# Nanobody design against ENPP4

The target was human ectonucleotide pyrophosphatase/phosphodiesterase 4 (ENPP4).

Target sequence: LPPKLLLVSFDGFRADYLKNYEFPHLQNFIKEGVLVEHVKNVFITKTFPNHYSIVTGLYEESHGIVANSMYDAVTKKHFSDSNDKDPFWWNEAVPIWVTNQLQENRSSAAAMWPGTDVPIHDTISSYFMNYNSSVSFEERLNNITMWLNNSNPPVTFATLYWEEPDASGHKYGPEDKENMSRVLKKIDDLIGDLVQRLKMLGLWENLNVIITSDHGMTQCSQDRLINLDSCIDHSYYTLIDLSPVAAILPKINRTEVYNKLKNCSPHMNVYLKEDIPNRFYYQHNDRIQPIILVADEGWTIVLNESSQKLGDHGYDNSLPSMHPFLAAHGPAFHKGYKHSTINIVDIYPMMCHILGLKPHPNNGTFGHTKCLLVDQWCI

Starting nanobody, numbered sequentially along the chain: EVQLVESGGGVVQPGRSLRLSCAASGFTFDDYAMHWVRQAPGKGLEWIGNIYESGSTFYNPSLKSLVTISRDDSTNTLYLQMNSLRAEDTAIYYCARGYTVYFRSGEYQTKFDYWGKGTLVTVSS

Modelled complex:
């Protein structure tokens, strides 16, 4: 039987939610599988970049999805959530579902994972859903399980994406225990439904399942705003992205724009592109703008208005609040093993190993994840 | 059916305070963010602020020091407290039900699907 893998993301699932809230279904999943308590994600700690890093093993500067909002000065193209389907944006890397389905007698399936409804290198996932946030988790799961069970050539790699707890994290903030408890209980029930459906369809014993996320969430406040309009006139720059990492395209001399911004707030770092810290691996792509502003954790950059977000992400990837977790279960994985930390880019070479795929050049380190796998000598 | 009924309007002298109420029915009040919006004579709509189901409040920056929004979920009632009223605060004040959609991009949109008929506040000596 060919190895099969289902990769599931619950957007914005902060790692420490696992110890601060009750997850009977997820805990049973972990008990019979593996847990990585912290996954160090890539900077910036946003949805599109980190989902693509998981499936390519690359830093954002290398895969080209450098933010949720981007501008390419050469082609004059804009990228956003509502304008994400041009293959131009995605073609700087090869995601694992493309590599998988180009193998003899293999297919890939996708339920809403970012990029899976886009033809990348002229190849779109064999089975996919066009992105639509109104489609229920149950319908996404129905499609994925149908494709895993009934496709020819067989689906050997599948992805499933869900928008929570990210949306609720933005709305309430992670410190709202009452509302977040209710939200996270619903997510645990969905995990229970997932496992039960896989068992009922006879898929559970031979399917590897990874449950992970792209980033965490930190608390924001109306007392922690950085007002760009108080520091610089709009006419001096084009704003490509705002908060918590602002992307600034100068309309005048770059040094003049930098000088107007550098003392704007003690709660914001201002970087010329060449001065972006090397540890971010966030410099060598034309889609990264000439000036970026990086707010301190919990601070929001605004344009002379309030923010409707009580929680946010996108901050420095060294912050534990930005880190998701990873849990996995299946024939490739140990049972009852806990691991402290991996890098999010390490997930790609591990998945390639499980599927018997040759990884493209990437930034992951297979050695970081080999202790999760039964076929590897860990010591 | 969703109903929003404002009350507490009237004529008030400058410098005084006024508390407006909005009685809500026909929906689960606890599940929705509620908003206050006003329209001065001959002017467009001006958003005053909102209160989320969690109790968190957000205000128009130009009005932030003058108003307080609260809610009582046990009576399905939304309140607007206005202090130090000025002639320029003369307006029809509307209660509106809204919801904010948070996208995977981190963007959000607030939409208003139901409005009250409004209550007139006249600030005049």
């Amino acid at each position: 039987l060919p190895p099969k893998l289902l990769l599931v993301s619950f957007d914005g699932f902060r790692a420490d939610y696992l110890k601060n809230y009750e997850f009977p279904h997820l805990q049973n999943f972990i008990k019979e599988g593996v847990l990585v308590e912290h996954v160090k994600n890539v900077f910036i700690t946003k949805t599109f970049p980190n989902h693509y890093s998981i499936v390519t093993g690359l830093y954002e500067e290398s895969h080209g999805i450098v933010a949720n909002s981007m501008y390419d000065a050469v082609t004059k193209k804009h990228f956003s959530d509502s304008n994400d389907k041009d293959p131009f944006w995605w073609n700087e890397a090869v995601p694992i579902w493309v590599t998988n389905q180009l193998q003899e007698n293999r297919s890939s399936a996708a339920a809403m994972w970012p990029g899976t409804d886009v033809p990348i290198h002229d190849t779109i996932s064999s089975y996919f859903m066009n992105y639509n946030s109104s489609v229920s988790f149950e319908e996404r799961l129905n499609n994925i399980t149908m494709w895993l069970n009934n496709s020819n050539p067989p689906v050997t790699f599948a992805t499933l994406y869900w928008e929570e707890p990210d949306a609720s994290g933005h709305k309430y903030g992670p410190e709202d225990k009452e509302n977040m408890s209710r939200v996270l209980k619903k997510i645990d029930d969905l995990i229970g439904d997932l496992v039960q459906r896989l068992k009922m369809l006879g898929l559970w014993e031979n399917l590897n399942v990874i449950i992970t996320s792209d980033h965490g969430m930190t608390q924001c406040s109306q007392d922690r705003l950085i007002n760009l309009d108080s520091c610089i006139d709009h006419s001096y720059y084009t704003l490509i992205d705002l908060s918590p990492v602002a992307a600034i395209l100068p309309k005048i001399n770059r040094t003049e724009v930098y000088n107007k911004l550098k003392n704007c707030s003690p709660h914001m770092n201002v970087y010329l592109k060449e001065d972006i810290p090397n540890r971010f691996y966030y410099q060598h792509n034309d889609r990264i703008q000439p000036i970026i502003l990086v707010a301190d954790e919990g601070w929001t950059i605004v344009l002379n208005e309030s923010s409707q977000k009580l929680g946010d992400h996108g901050y420095d990837n060294s912050l534990p609040s930005m880190h998701p977790f990873l849990a996995a279960h299946g024939p490739a994985f140990h049972k009852g093993y806990k691991h402290s930390t991996i890098n999010i880019v390490d997930i790609y070479p591990m998945m390639c190993h499980i599927l018997g795929l040759k990884p493209h050049p990437n930034n992951g380190t297979f050695g970081h994840t080999k202790c999760l796998l039964v076929d590897q000598w860990c010591i | 059916e969703v109903q929003l009924v404002e009350s507490g309007g009237g004529v008030v002298q400058p410098g005084r305070s006024l508390r407006l109420s909005c009685a809500a029915s026909g929906f689960t009040f606890d599940d929705y963010a509620m908003h206050w919006v006003r329209q001065a004579p001959g002017k467009g709509l001006e958003w005053i602020g909102n209160i989320y189901e969690s109790g968190s409040t957000f205000y128009n920056p130009s009005l932030k020091s003058l108003v307080t929004i609260s809610r009582d979920d046990s009576t399905n009632t939304l309140y607007l407290q206005m202090n130090s009223l000025r002639a320029e605060d003369t307006a029809i004040y509307y209660c509106a039900r809204g919801y904010t959609v948070y996208f995977r991009s981190g963007e959000y949109q607030t939409k208003f699907d139901y409005w009250g008929k409004g209550t007139l506040v006249t600030v005049s000596s």

All structures and binding outcomes here are predictions from modeled interfaces, not measurements.

## Trial 1: Y108W

Y108W enlarged an aromatic side chain in the binder's CDR3. The starting design had no reliable placement on the target, so Y108 had no assignable contacts.

Predicted binding was weaker, and the starting design remained the current lead. The variant could not be placed reliably either, leaving no structural explanation.

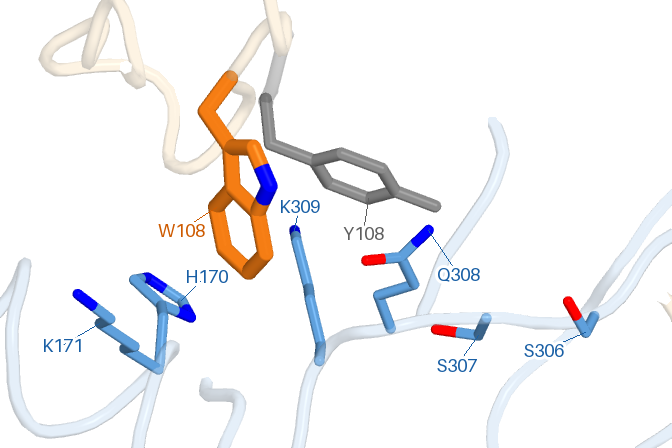
Y108W near target H170, K171 and S306 to K309, with the old side chain in gray, the new one in orange and target residues in blue. Each close-up shows one of several predicted models, with close polar atoms joined by dashes; the description keeps to bonds found in a majority of the models.

## Trial 2: S54R, Y102W, F103K and G106S

This trial combined S54R in CDR2 with Y102W, F103K and G106S in CDR3. None of the original residues had defined partners.

Predicted binding was essentially unchanged, and the set was dropped. The model did show an interface: binder W102 lay against target A167, H170, K171 and K309, while K103 grazed target D81 and D166. Binder R54 formed a salt bridge with target D176, and S106 hydrogen-bonded to target H170 and H313 and, through its backbone, to K309. These plausible contacts brought no computed gain.

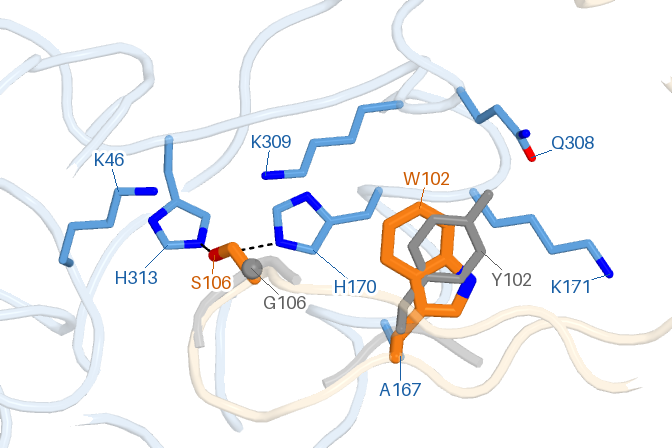
Y102W and G106S among target residues including A167, H170, K171, K309 and H313.

## Trial 3: F58H, Y102T and Y108T

F58H made a CDR2 ring more polar, while Y102T and Y108T replaced CDR3 rings with short side chains. The old residues' contacts were again unknown.

The combination was computed to be unfavorable and yielded no dependable pose. Losing aromatic surface may have cost packing, but no single substitution could be blamed.

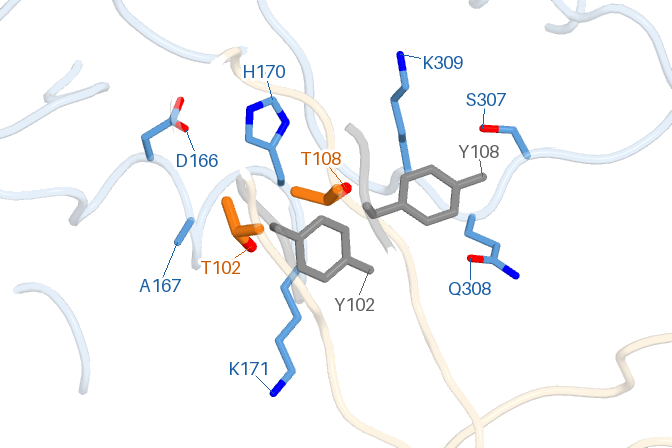
Y102T and Y108T near target D166, A167, H170, K171 and S307 to K309.

## Trial 4: T57K, Y99E, Y102W and F103K

The starting design, with its contacts still undefined, received T57K in CDR2 and Y99E, Y102W and F103K in CDR3.

Predicted binding was far stronger, and this design became the current lead. Binder W102 rested against the target's helical A167, H170 and K171 and loop residue K309. A broad indole suits such a surface of methyl, ring and lysine methylene groups. Binder K103 only brushed target D81 and D166, and K57 and E99 had no persistent partners.

W102 was a plausible anchor, but trial 2 had also contained W102 and K103. Either K57 or E99 helped indirectly, or S54R or G106S had offset a gain there, or both.

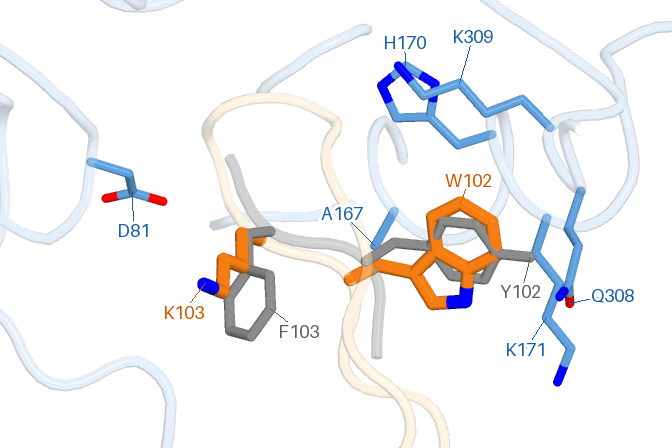
Y102W and F103K with target D81, A167, H170, K171, Q308 and K309.

## Trial 5: T100H and K103L

T100H and K103L altered the current lead's CDR3, where T100 made no lasting contact and K103 grazed target D81 and D166.

The pair was predicted to destabilize the complex and was not kept. L103 retained the marginal contacts, and H100 just reached target Q308. Binder E53 and R104 gained interactions, but Y108 lost its hydrogen bond to the target's Q308 backbone and its packing against K309. The bulkier histidine may have shifted the loop.

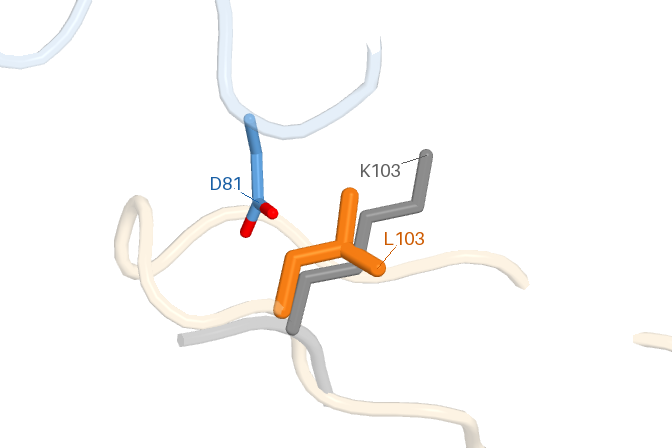
K103L beside target D81.

## Trial 6: A33T, K103L and E107R

A33T in CDR1 accompanied K103L and E107R in CDR3. Neither A33 nor E107 had a steady partner, and K103 lay at the edge of target D81 and D166.

The computed effect was neutral, so the current lead stood. R107 formed a salt bridge with target D81, L103 packed against the same aspartate, and T33 brushed target K171. Binder R104, however, lost its own salt bridge and packing with D81. One arginine appeared to have replaced another, which could explain the absence of a net gain.

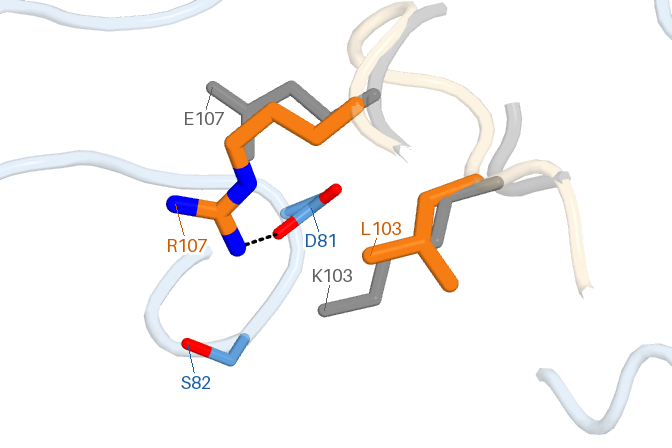
E107R and K103L with target D81 and S82.

## Trial 7: S56D and K103L

K103L was paired with S56D in CDR2. S56 had lightly touched target L310, as K103 had target D81 and D166.

Predicted binding stayed about level, and neither substitution was adopted. D56 packed against target L310, while L103 remained peripheral. A carboxylate is a poor match for leucine, so the closer contact probably offered little.

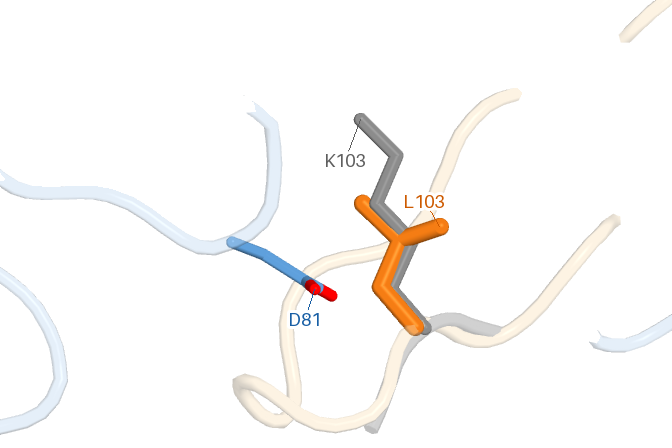
K103L next to target D81.

## Trial 8: T110I and K111E

Late in CDR3, T110I added hydrophobic bulk and K111E reversed a charge. Neither original residue had engaged the target consistently.

Together they were computed to be unfavorable and were discarded. The binder adopted a different pose, in which neither new side chain found a stable partner. An indirect effect through loop shape or charge seemed likely, but the pair could not be separated here.

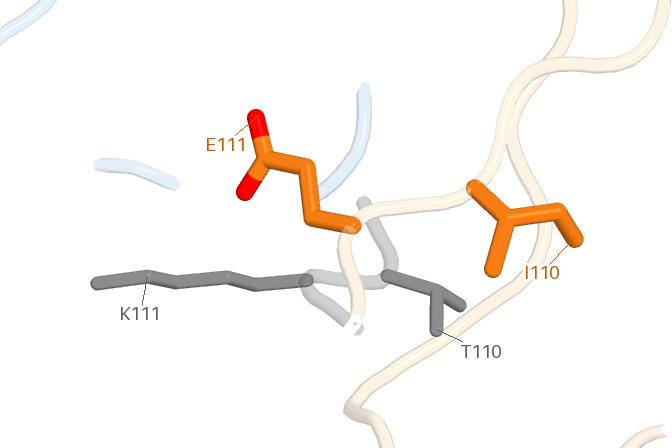
T110I and K111E with the old binder laid onto the new pose and no target residue close enough to draw.

## Trial 9: V101T and T110I

T110I returned alongside V101T, which swapped a methyl for a hydroxyl in CDR3. Both V101 and T110 had lacked steady target contacts.

The pair was predicted to stabilize the complex, giving a new current lead. I110 packed against target Q308, which binder W102 now also reached, and binder S105 gained a hydrogen bond to target D81. T101 had no lasting contact. Isoleucine may have helped enclose the glutamine while threonine adjusted the loop, although neither was tested alone.

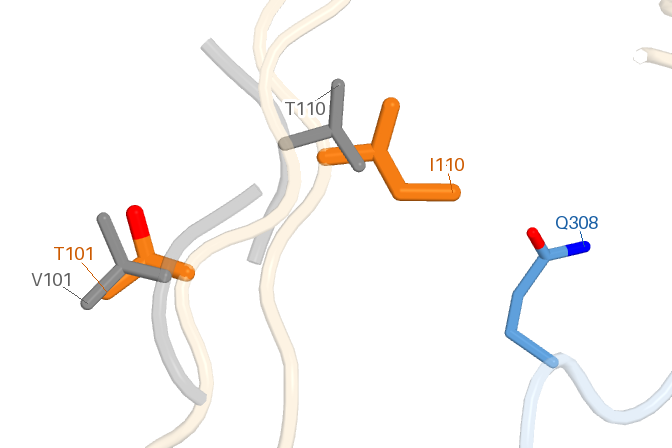
T110I and V101T with target Q308.

## Trial 10: E107R

E107R was tried by itself. Binder E107 had no steady contact, although it lay near the similarly charged target D241.

Predicted binding hardly moved, and E107 was retained. R107 hydrogen-bonded to target S69, and binder E53 to target Y172. Meanwhile, binder R104 lost its salt bridge, backbone hydrogen bond and packing with target D81 and sat near the positive target K85. As in trial 6, the gains seemed to come at R104's expense.

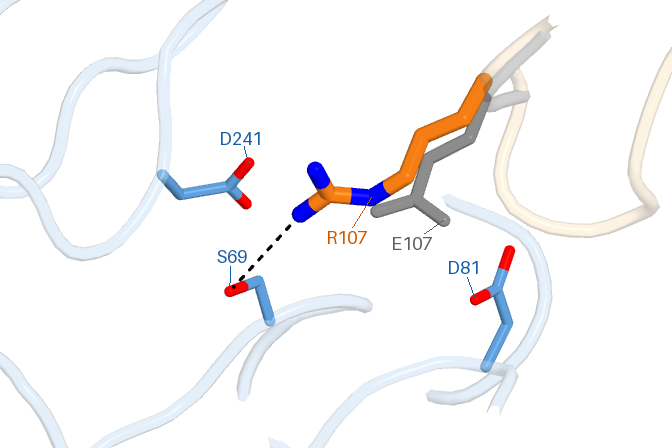
E107R with target S69, D81 and D241.

## Trial 11: T101Y, K103L and I110T

CDR3 received T101Y, K103L and the reversion I110T. T101 had no regular partner, K103 skimmed target D81 and D166, and I110 lay against target Q308.

This set weakened predicted binding, leaving the current lead in place. Neither Y101 nor T110 held a target contact, and L103 stayed marginal. The contacts of binder W102 with target Q308 and binder S105 with target D81 also disappeared. This mirrored trial 9, suggesting that position 101, position 110 or both supported the loop's fit.

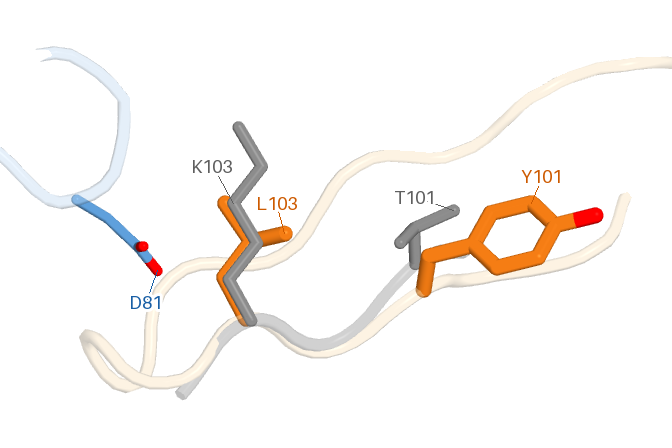
K103L and T101Y with target D81.

## Trial 12: K111E

K111E alone reversed the charge of a CDR3 lysine that had no persistent target contact.

The substitution was computed to be slightly unfavorable and was not kept. E111 found no partner either. Binder K103 now packed against target D81, but binder S105 lost its hydrogen bond to that residue, hinting at a small loop rearrangement. K111E may therefore have contributed to the result of trial 8.

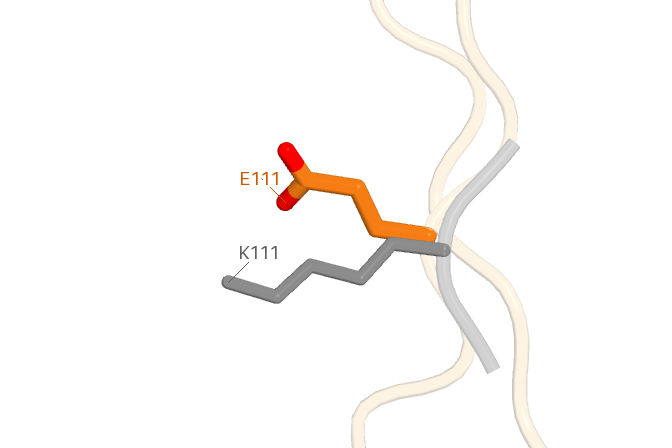
K111E, with no target residue near enough to be shown.

## Trial 13: W102D, G106E and I110N

W102D, G106E and I110N put charged or polar side chains into CDR3. W102 had covered target A167, H170, K171, Q308 and K309. The G106 backbone had hydrogen-bonded to target K309, and I110 had rested on target Q308.

The set was predicted to destabilize the complex severely and was rejected. No reliable pose remained. Loss of nonpolar packing, the cost of burying carboxylates and loss of glycine's flexibility were all plausible causes, with their shares unresolved.

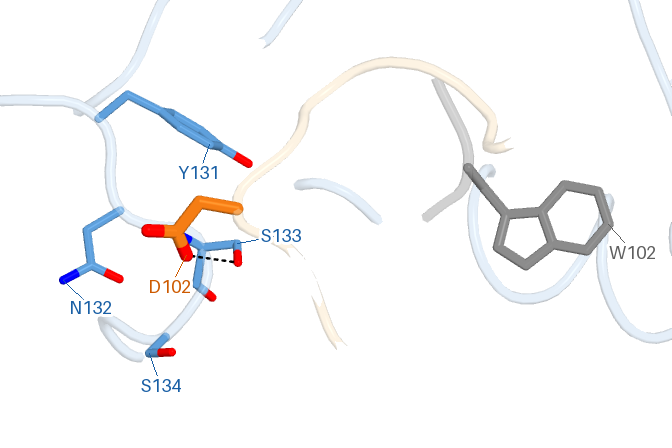
W102D near target Y131, N132, S133 and S134, with the old binder laid onto the new pose.

## Trial 14: K103L

K103L was tested in isolation, replacing the CDR3 lysine that only grazed target D81 and D166.

Predicted binding was slightly stronger, and the variant became the current lead. L103 made the same faint contacts, so these did not explain the gain. Lysine had formed no salt bridge there, and leucine may simply have been cheaper to shield from water. Accompanying substitutions could have masked so small a benefit earlier.

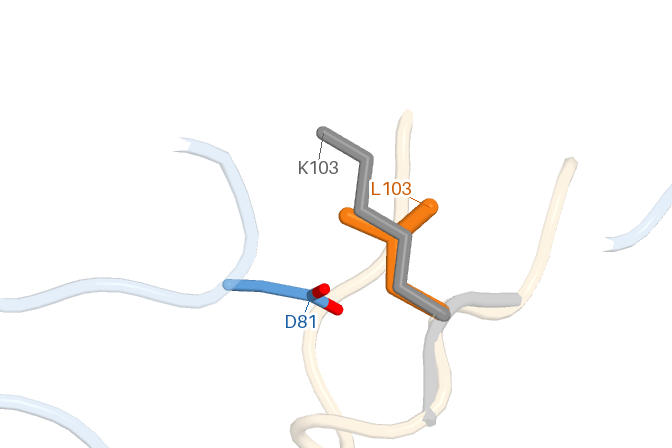
K103L alongside target D81.

## The final design

The best design overall came from trial 14 and carried T57K, Y99E, V101T, Y102W, F103L and T110I. Its predicted binding was far stronger than the starting design's, with moderate confidence in the modeled interface.

Final sequence: EVQLVESGGGVVQPGRSLRLSCAASGFTFDDYAMHWVRQAPGKGLEWIGNIYESGSKFYNPSLKSLVTISRDDSTNTLYLQMNSLRAEDTAIYYCARGETTWLRSGEYQIKFDYWGKGTLVTVSS

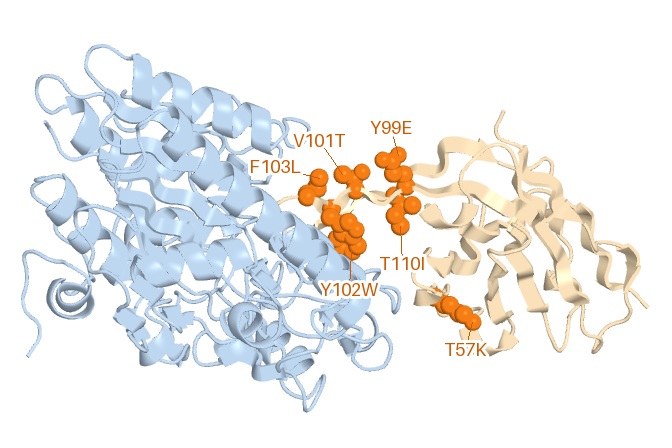
The final complex, with the target in pale blue, the binder in pale orange and side chains that differ from the start as orange spheres.

## What the target wanted from a binder

The predictions favored an interface built mainly on CDR3. Tryptophan at binder position 102 covered the target's A167, H170 and K171 patch, while aromatic Y108 and hydrophobic I110 packed around target Q308. Positive R104 paired with target D81 and D84, small polar S105 bonded to target N68 and D81, and the G106 backbone met target K309. Leucine was slightly preferred to lysine at binder position 103.

Outside CDR3, binder N50 and Y52 hydrogen-bonded to target Q308, and acidic E53 paired with target K171. Binder F58, W47 and P61 packed along the target's E305 to L310 loop. Most of these roles rested on modeled contacts rather than isolated substitutions.

The predictions disfavored sets that replaced the rings at binder positions 102 or 108 with small polar residues, sets that added bulk at 100 or 101 and, mildly, glutamate at 111. Arginine at 107 offered no computed advantage, apparently because its new contacts cost R104 its hold on target D81.